# Nanobody edits against a bacterial integron gene cassette protein

Target, a bacterial integron gene cassette protein: MRNLYTKSLEADIRQACNAAGASEPERNRDGILETTLADGETTVVIVPDEALRLVFKQDGKVTGTAALTGHMASPVMIALLLENANI

Starting nanobody (VHH), numbered sequentially along the chain: QVQLQESGGGSVQAGGSLKLSCAASGRFRSVLIMGWFRQAPGQDREFVATISVKGTTYYADSVKGRFTISRDNAKNTGYLQMNSLKPEDTAVYYCAALVLGPGGLLDVNDYWGQGTQVTVSS

Backbone model:
Amino acid sequence: MRNLYTKSLEADIRQACNAAGASEPERNRDGILETTLADGETTVVIVPDEALRLVFKQDGKVTGTAALTGHMASPVMIALLLENANI
Amino acid sequence: QVQLQESGGGSVQAGGSLKLSCAASGRFRSVLIMGWFRQAPGQDREFVATISVKGTTYYADSVKGRFTISRDNAKNTGYLQMNSLKPEDTAVYYCAALVLGPGGLLDVNDYWGQGTQVTVSS
Repeated sequence: MRNLYTKSLEADIRQACNAAGASEPERNRDGILETTLADGETTVVIVPDEALRLVFKQDGKVTGTAALTGHMASPVMIALLLENANI
Repeated sequence: QVQLQESGGGSVQAGGSLKLSCAASGRFRSVLIMGWFRQAPGQDREFVATISVKGTTYYADSVKGRFTISRDNAKNTGYLQMNSLKPEDTAVYYCAALVLGPGGLLDVNDYWGQGTQVTVSS
């Protein structure tokens, strides 16, 4: 399985999750980083594609998505998104 | 869909002040996060400041203490007060926002303004 994350992008994601009070991200079986938000009920799958795409799930069901392009995919912006995304 | 309209740029002498505005319009439920980036000639675009819908702020180290970001949620407008301006602040300033769409599911996308020039003379 190829590493989908550059070293700097992975560090940014981990920094953002920590800042937002989310769990330390762990790779799932497909190599994709997943975290659980501070509510303990929302998991977020963080996919590097043309944009940095976030997929929000509750009880295994997709409840929403977000896309951050280019310079918007920074630790501060990711953290603020994780803190302010309501479902 | 969503448009960001910037205003307030211009030329000032070093030590002067300017206030930038960014008004969001279109179809959306909420502007979750508003912010400012800047790009000087020959440089990459860099983060300046951001503010969440709840009022949480972050600043680049280079502008802390000189710039203040604020927002008026009723008007979906963000503001960047720039004090004690230096020639190094000369750049095109871009408003950016993470916007929650109008539909039932959470659908957040980023949007960018066209840019406004700020020029600080020594």

All structures and binding outcomes here come from computation, and none has been measured.

1. The binder mutant Asp107Gly/Asn109Gln is predicted to diminish binding sharply, so the starting design remains the incumbent, the best so far. These CDR3 positions only graze target Thr65 and Ala67, before and after. Nearby, binder Leu106 loses target Phe56 and its backbone hydrogen bond with Thr63, and binder Leu105 also leaves Thr63, although binder Leu32 gains target Ile87. Glycine may loosen a segment that pairs with the target's strand, but neither edit is tested alone.

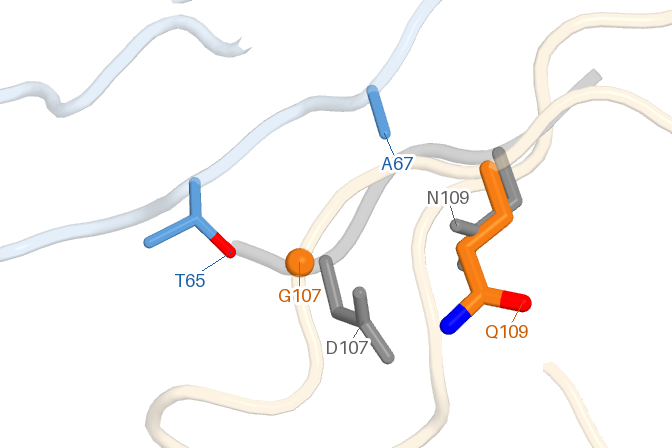
Asp107Gly/Asn109Gln beside target Thr65 and Ala67, with old side chains gray, new ones orange and target residues blue. In every panel, a dashed line is a polar contact in that particular model; the text follows the consensus of the predictions, so the two can differ.

2. Val108Met is predicted to diminish binding and is dropped. This CDR3 position keeps its backbone hydrogen bonds with target Thr65 and Ala67 and still rests on Ala66, but trades Leu81 for Phe56. Binder Leu98 picks up target Leu81 while losing Leu68, Met72 and Met77. The longer side chain probably disturbs the neighbouring hydrophobic packing, outweighing a new hydrogen bond from binder Asp107 to target Thr65.

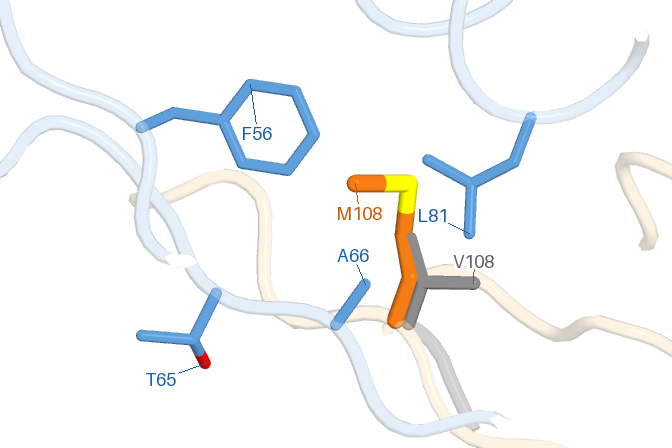
Val108Met with target Phe56, Thr65, Ala66 and Leu81.

3. Lys54Tyr/Asp110Tyr greatly diminishes predicted binding. In the incumbent, Lys54 in CDR2 hydrogen-bonds to the backbone of target Glu83 and lies against Asn84. Binder Asp110 in CDR3 hydrogen-bonds to both backbone and side chain of target Thr69 and touches Leu68 and Met72. The mutant cannot be placed reliably on the target, so its contacts are unknown. A bulky ring may be a poor substitute for the short carboxylate at Thr69, though either edit could be responsible.

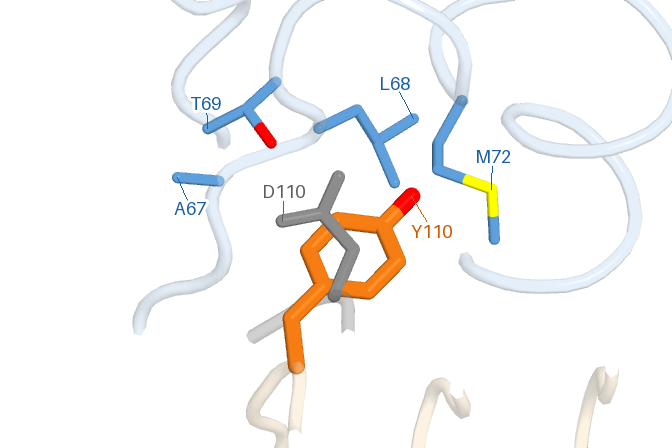
Asp110Tyr with target Ala67, Leu68, Thr69 and Met72.

4. Leu98Tyr/Asn109Leu is also predicted to diminish binding greatly. Binder Tyr98 retains the leucine's contacts with target Leu68, Met72 and Met77, adding Leu81 and a hydrogen bond to the Met72 backbone. However, binder Ile33 loses target Met77, and position 109 gives up its faint contact with target Ala67. The ring may crowd this hydrophobic patch, or Leu109 may leave a greasy side chain exposed. Added contacts need not mean a better fit.

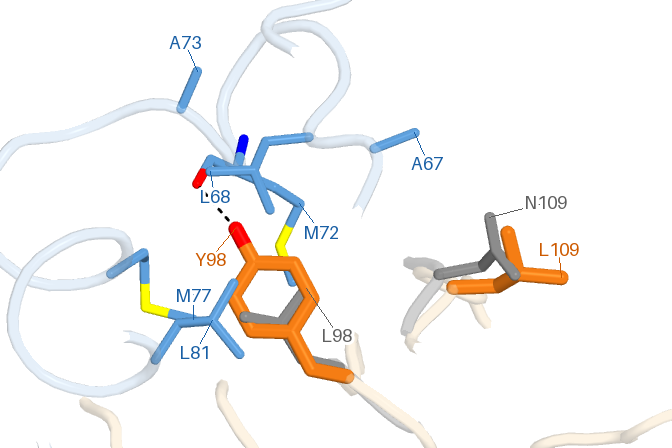
Leu98Tyr/Asn109Leu with target Ala67, Leu68, Met72, Met77 and Leu81.

5. For Ser52Tyr/Val53Ser, in CDR2, the prediction is strongly diminished binding. Binder Ser52 only brushes target Leu80 and Asn84, whereas tyrosine lies against Asn84 and hydrogen-bonds to it. Position 53 loses its light touch on that residue. Binder Ile33 also leaves target Leu81, and the hydrogen bonds from binder Asp44 to target His71 and from binder Lys54 to target Glu83 disappear. Such scattered losses suggest that the whole nanobody shifts.

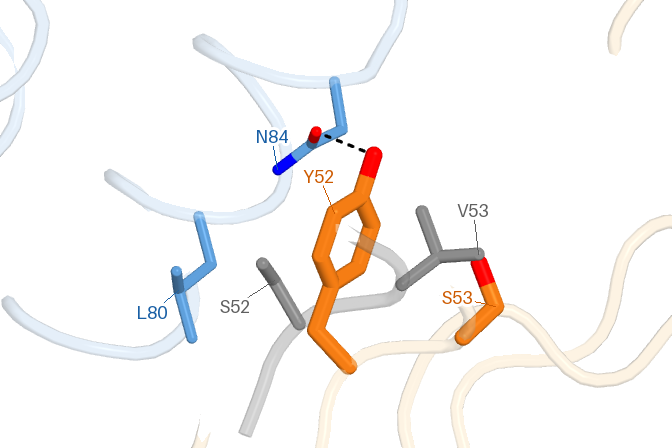
Ser52Tyr/Val53Ser beside target Leu80 and Asn84.

6. Ala96Gly/Gly104Pro is predicted to boost binding, and this CDR3 mutant becomes the incumbent. The contacts do not explain the gain. Binder Ala96 sits against target Met72, which glycine hardly reaches, and position 104 has no lasting target contact in either form. Binder Leu105 and Leu106 even lose their respective packing and backbone pairing with target Thr63. Proline might stiffen the loop in a useful shape, but its effect cannot be separated from that of Gly96.

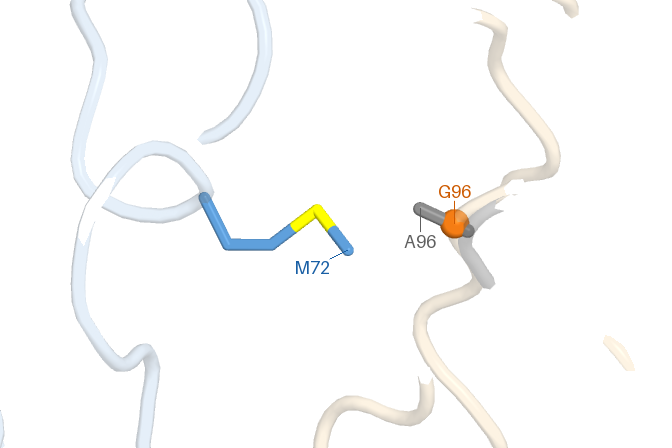
Ala96Gly beside target Met72.

7. Leu32Asn/Thr56Ile/Leu98Tyr is expected to diminish binding severely. In the incumbent, Leu32 meets target Ile87, Thr56 meets target Leu80, and Leu98 lies against target Leu68, Met72 and Met77. No dependable bound arrangement emerges for the mutant. Tyr98 again accompanies a large loss, consistent with crowding, although making position 32 polar or enlarging position 56 could also contribute.

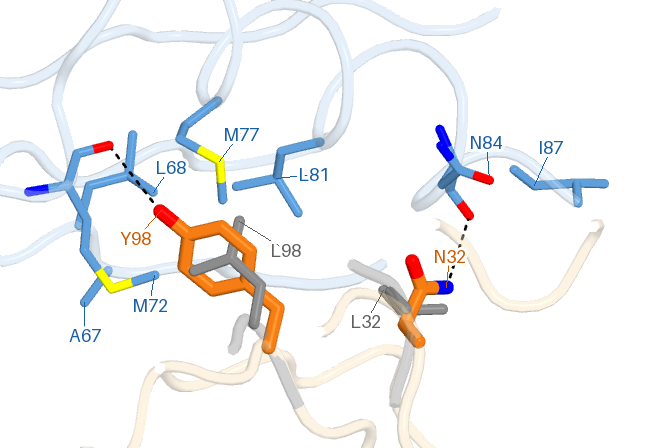
Leu98Tyr and Leu32Asn with target Leu68, Met72, Met77, Leu81 and Ile87.

8. The single edit Leu100Arg boosts predicted binding and joins Gly96 and Pro104 in the incumbent. Leucine at this CDR3 position has no persistent target contact, and arginine only skims target Asn86. So light a contact explains little. A charged side chain may simply suit an exposed position near the end of the target chain better than a hydrophobic one.

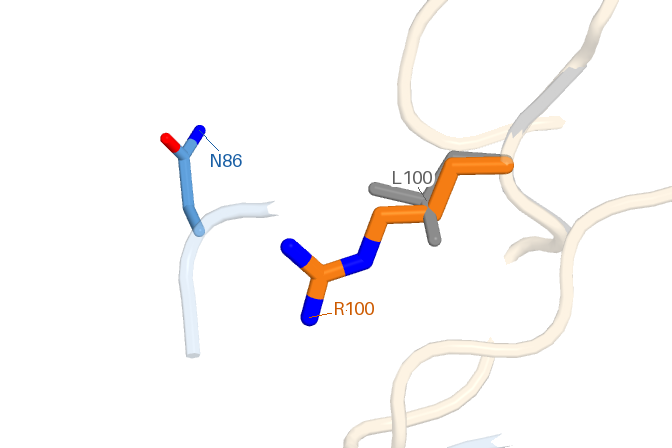
Leu100Arg beside target Asn86.

9. Leu98Met leaves predicted binding essentially unchanged, and the incumbent keeps leucine. Methionine covers the same target Leu68, Met72 and Met77 and extends to Leu81, while binder Ile33 loses target Met77. The gain and loss may cancel, and a flexible hydrophobic side chain of about leucine's size appears acceptable here.

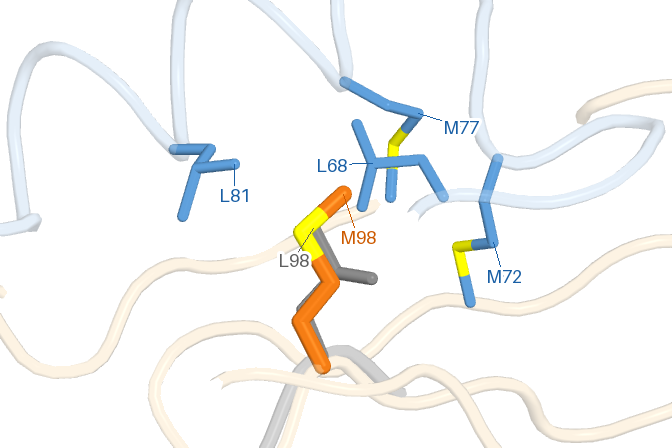
Leu98Met among target Leu68, Met72, Met77 and Leu81.

10. Thr50Gly/Ser52Glu/Asp110Ile is predicted to diminish binding steeply. In the incumbent, Thr50 rests on target Met77 and Leu80, Ser52 grazes target Leu80 and Asn84, and Asp110 hydrogen-bonds to target Thr69. The mutant's position on the target is too uncertain to assign contacts. Glycine removes a packing side chain, glutamate brings charge near the helix, and isoleucine cannot make side-chain hydrogen bonds. Any of these could matter, though mutant 3 also replaces Asp110 and also lacks a reliable placement.

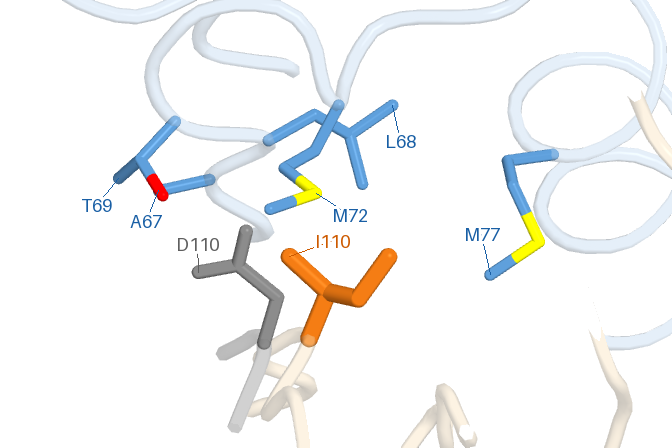
Asp110Ile with target Ala67, Leu68, Thr69, Met72 and Met77.

11. Ser30Ile/Lys54Arg/Leu106Trp is predicted to boost binding, and all three edits enter the incumbent. Binder Trp106 keeps leucine's contacts with target Phe56, Ala85 and the Thr65 backbone. It gives up Gly64 but reaches Leu81 and Asn86, restores backbone pairing with Thr63 and hydrogen-bonds to the Ile87 backbone. Binder Arg54 exchanges target Glu83 and Asn84 for Ile87, which binder Ile30 lightly touches where serine had no stable contact. Binder Leu98 gains target Leu81, and binder Asp107 gains hydrogen bonds to target Thr65. The large indole plausibly bridges the target's strands, helix and tail, although no mutant isolates it.

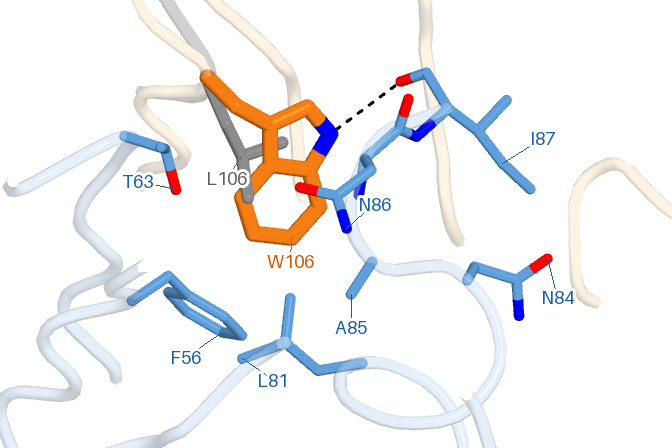
Leu106Trp with target Phe56, Thr63, Leu81, Ala85, Asn86 and Ile87.

12. With Arg100Asn, predicted binding stays about level, so arginine is retained. In the incumbent, Arg100 now hydrogen-bonds to the backbone of target Ile87, a residue that asparagine only brushes. Elsewhere, binder Trp106 gains target Gly64 but loses its pairing with Thr63, binder Leu98 leaves target Leu81, and binder Leu32 gains target Asn84. Together with mutant 8, this suggests that polarity at position 100 matters more than charge or that particular hydrogen bond.

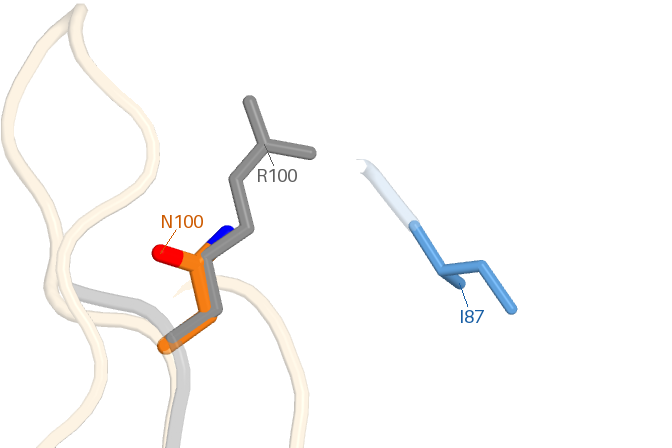
Arg100Asn beside target Ile87.

13. Thr50Met/Leu98Ser is predicted to diminish binding by a wide margin. Binder Met50 touches target Met77 and Leu80, just as threonine does. Binder Ser98, however, keeps only glancing contact with target Leu68 and Met77 and loses Met72 and Leu81. The hydrogen bond from binder Asp44 to target His71 also goes. A small polar residue leaving the hydrophobic patch unfilled is the likelier cause, though Met50 may contribute.

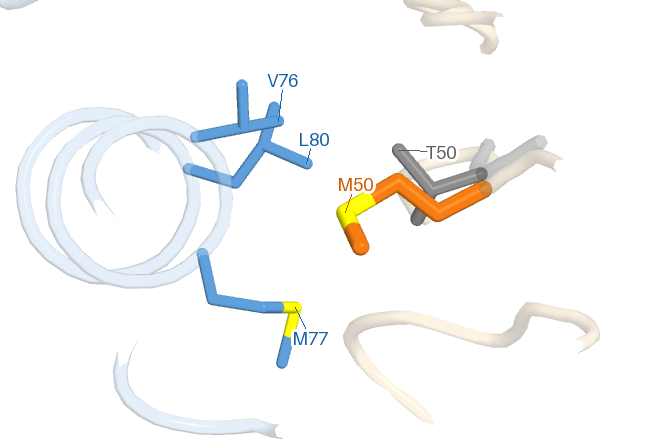
Thr50Met with target Val76, Met77 and Leu80.

14. Arg54Asn/Val108Leu diminishes modelled binding and is set aside. Binder position 54 swaps packing against target Ile87 for a hydrogen bond to Asn84, which binder Leu32 now also touches. Binder Leu108 preserves valine's backbone pairing with target Thr65 and Ala67 and its contacts with Ala66 and Leu81. The cost may lie in the lost Ile87 contact or in giving up a compact, beta-branched residue that favors strand geometry. The latter would also fit Val108Met.

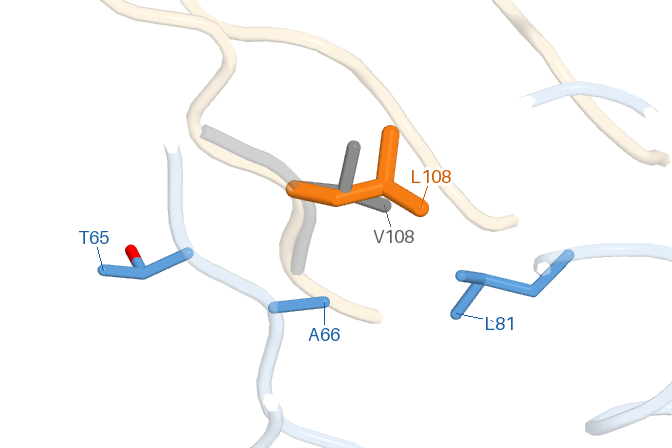
Val108Leu with target Thr65, Ala66 and Leu81.

15. The CDR1 mutant Leu32Tyr/Ile33Pro is predicted to diminish binding heavily. Binder Tyr32 keeps target Ile87, hydrogen-bonds to its backbone and adds Asn84. Binder Pro33 holds target Met77 and Leu80 but loses Leu81. In neighbouring CDR2, Val53 and Arg54 lose target Ile87, and Thr56 loses target Leu80. Proline's constrained backbone or tyrosine's bulk may displace both loops, and new contacts from binder Asp110 to target Ala67 and Leu68 apparently do not compensate.

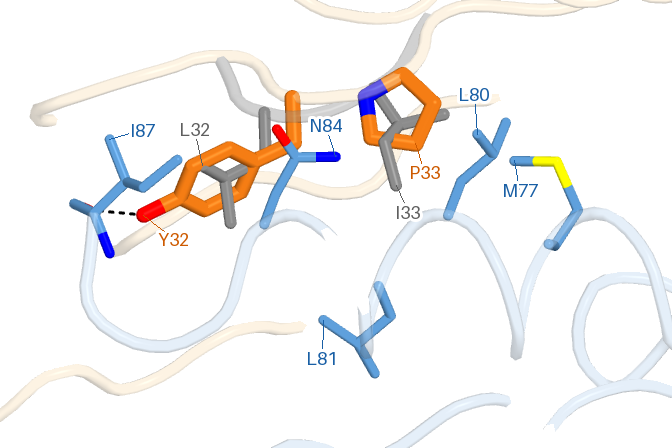
Leu32Tyr/Ile33Pro with target Met77, Leu80, Leu81, Asn84 and Ile87.

16. Ile30Tyr/Val53Trp/Val108Glu is computed to diminish binding greatly, and the incumbent stands. Both new aromatic residues lie against target Ile87, which binder Ile30 only grazes and Val53 already contacts. Binder Glu108 keeps the backbone pairing and target Ala66 but loses Leu81. Despite new hydrogen bonds to target Thr63 and Ala85, binder Phe37 and Leu98 leave target Met72, and binder Arg45 loses its backbone hydrogen bond to target His71. A carboxylate in a hydrophobic site is a plausible cause, though the added rings may also move the binder.

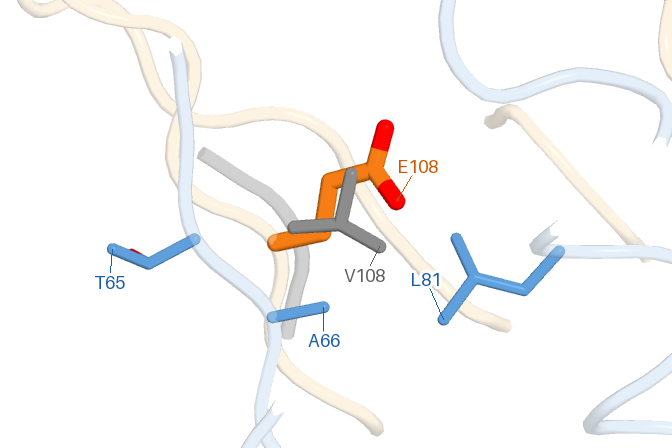
Val108Glu with target Thr65, Ala66 and Leu81.

The best design overall is mutant 11, which carries Ser30Ile/Lys54Arg/Ala96Gly/Leu100Arg/Gly104Pro/Leu106Trp. Together these edits are predicted to boost binding greatly over the start, and the interface is modelled with confidence.

Final nanobody: QVQLQESGGGSVQAGGSLKLSCAASGRFRIVLIMGWFRQAPGQDREFVATISVRGTTYYADSVKGRFTISRDNAKNTGYLQMNSLKPEDTAVYYCGALVRGPGPLWDVNDYWGQGTQVTVSS

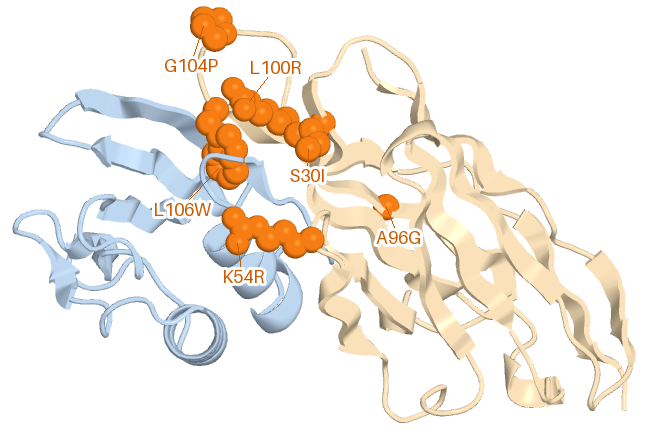
The whole final complex, with the target pale blue, the binder pale orange and side chains that differ from the start as orange spheres.

Against this target, the predictions favor a CDR3 that pairs backbone to backbone with target Thr63, Thr65 and Ala67 through binder positions 106 and 108. Position 106 accommodates a large hydrophobic residue, with tryptophan reaching from target Phe56 to Ile87, while position 108 does best with compact valine. Binder position 98 favors leucine or methionine against target Leu68, Met72, Met77 and Leu81, and binder Asp110 supplies a short hydrogen-bonding side chain for target Thr69.

Around this core, the favored design covers the target helix with binder Ile33, Thr50, Thr56 and Tyr58. Framework Phe37, Asp44, Arg45 and Trp112 hold the target loop at His71 and Met72, while binder Leu32, Val53 and Arg54 gather around target Ile87. A polar residue is preferred at binder position 100, and Gly96 and Pro104 are favored as a pair.

The predictions argue against longer or charged side chains at binder position 108, tyrosine or serine at 98, replacing Asp110, and placing glycine at 107 or proline at 33. Most of these warnings come from combined edits and so remain tentative. Across the mutants, a new local contact seldom appears to repay disturbing the packing against target Met72, Met77 and Leu81.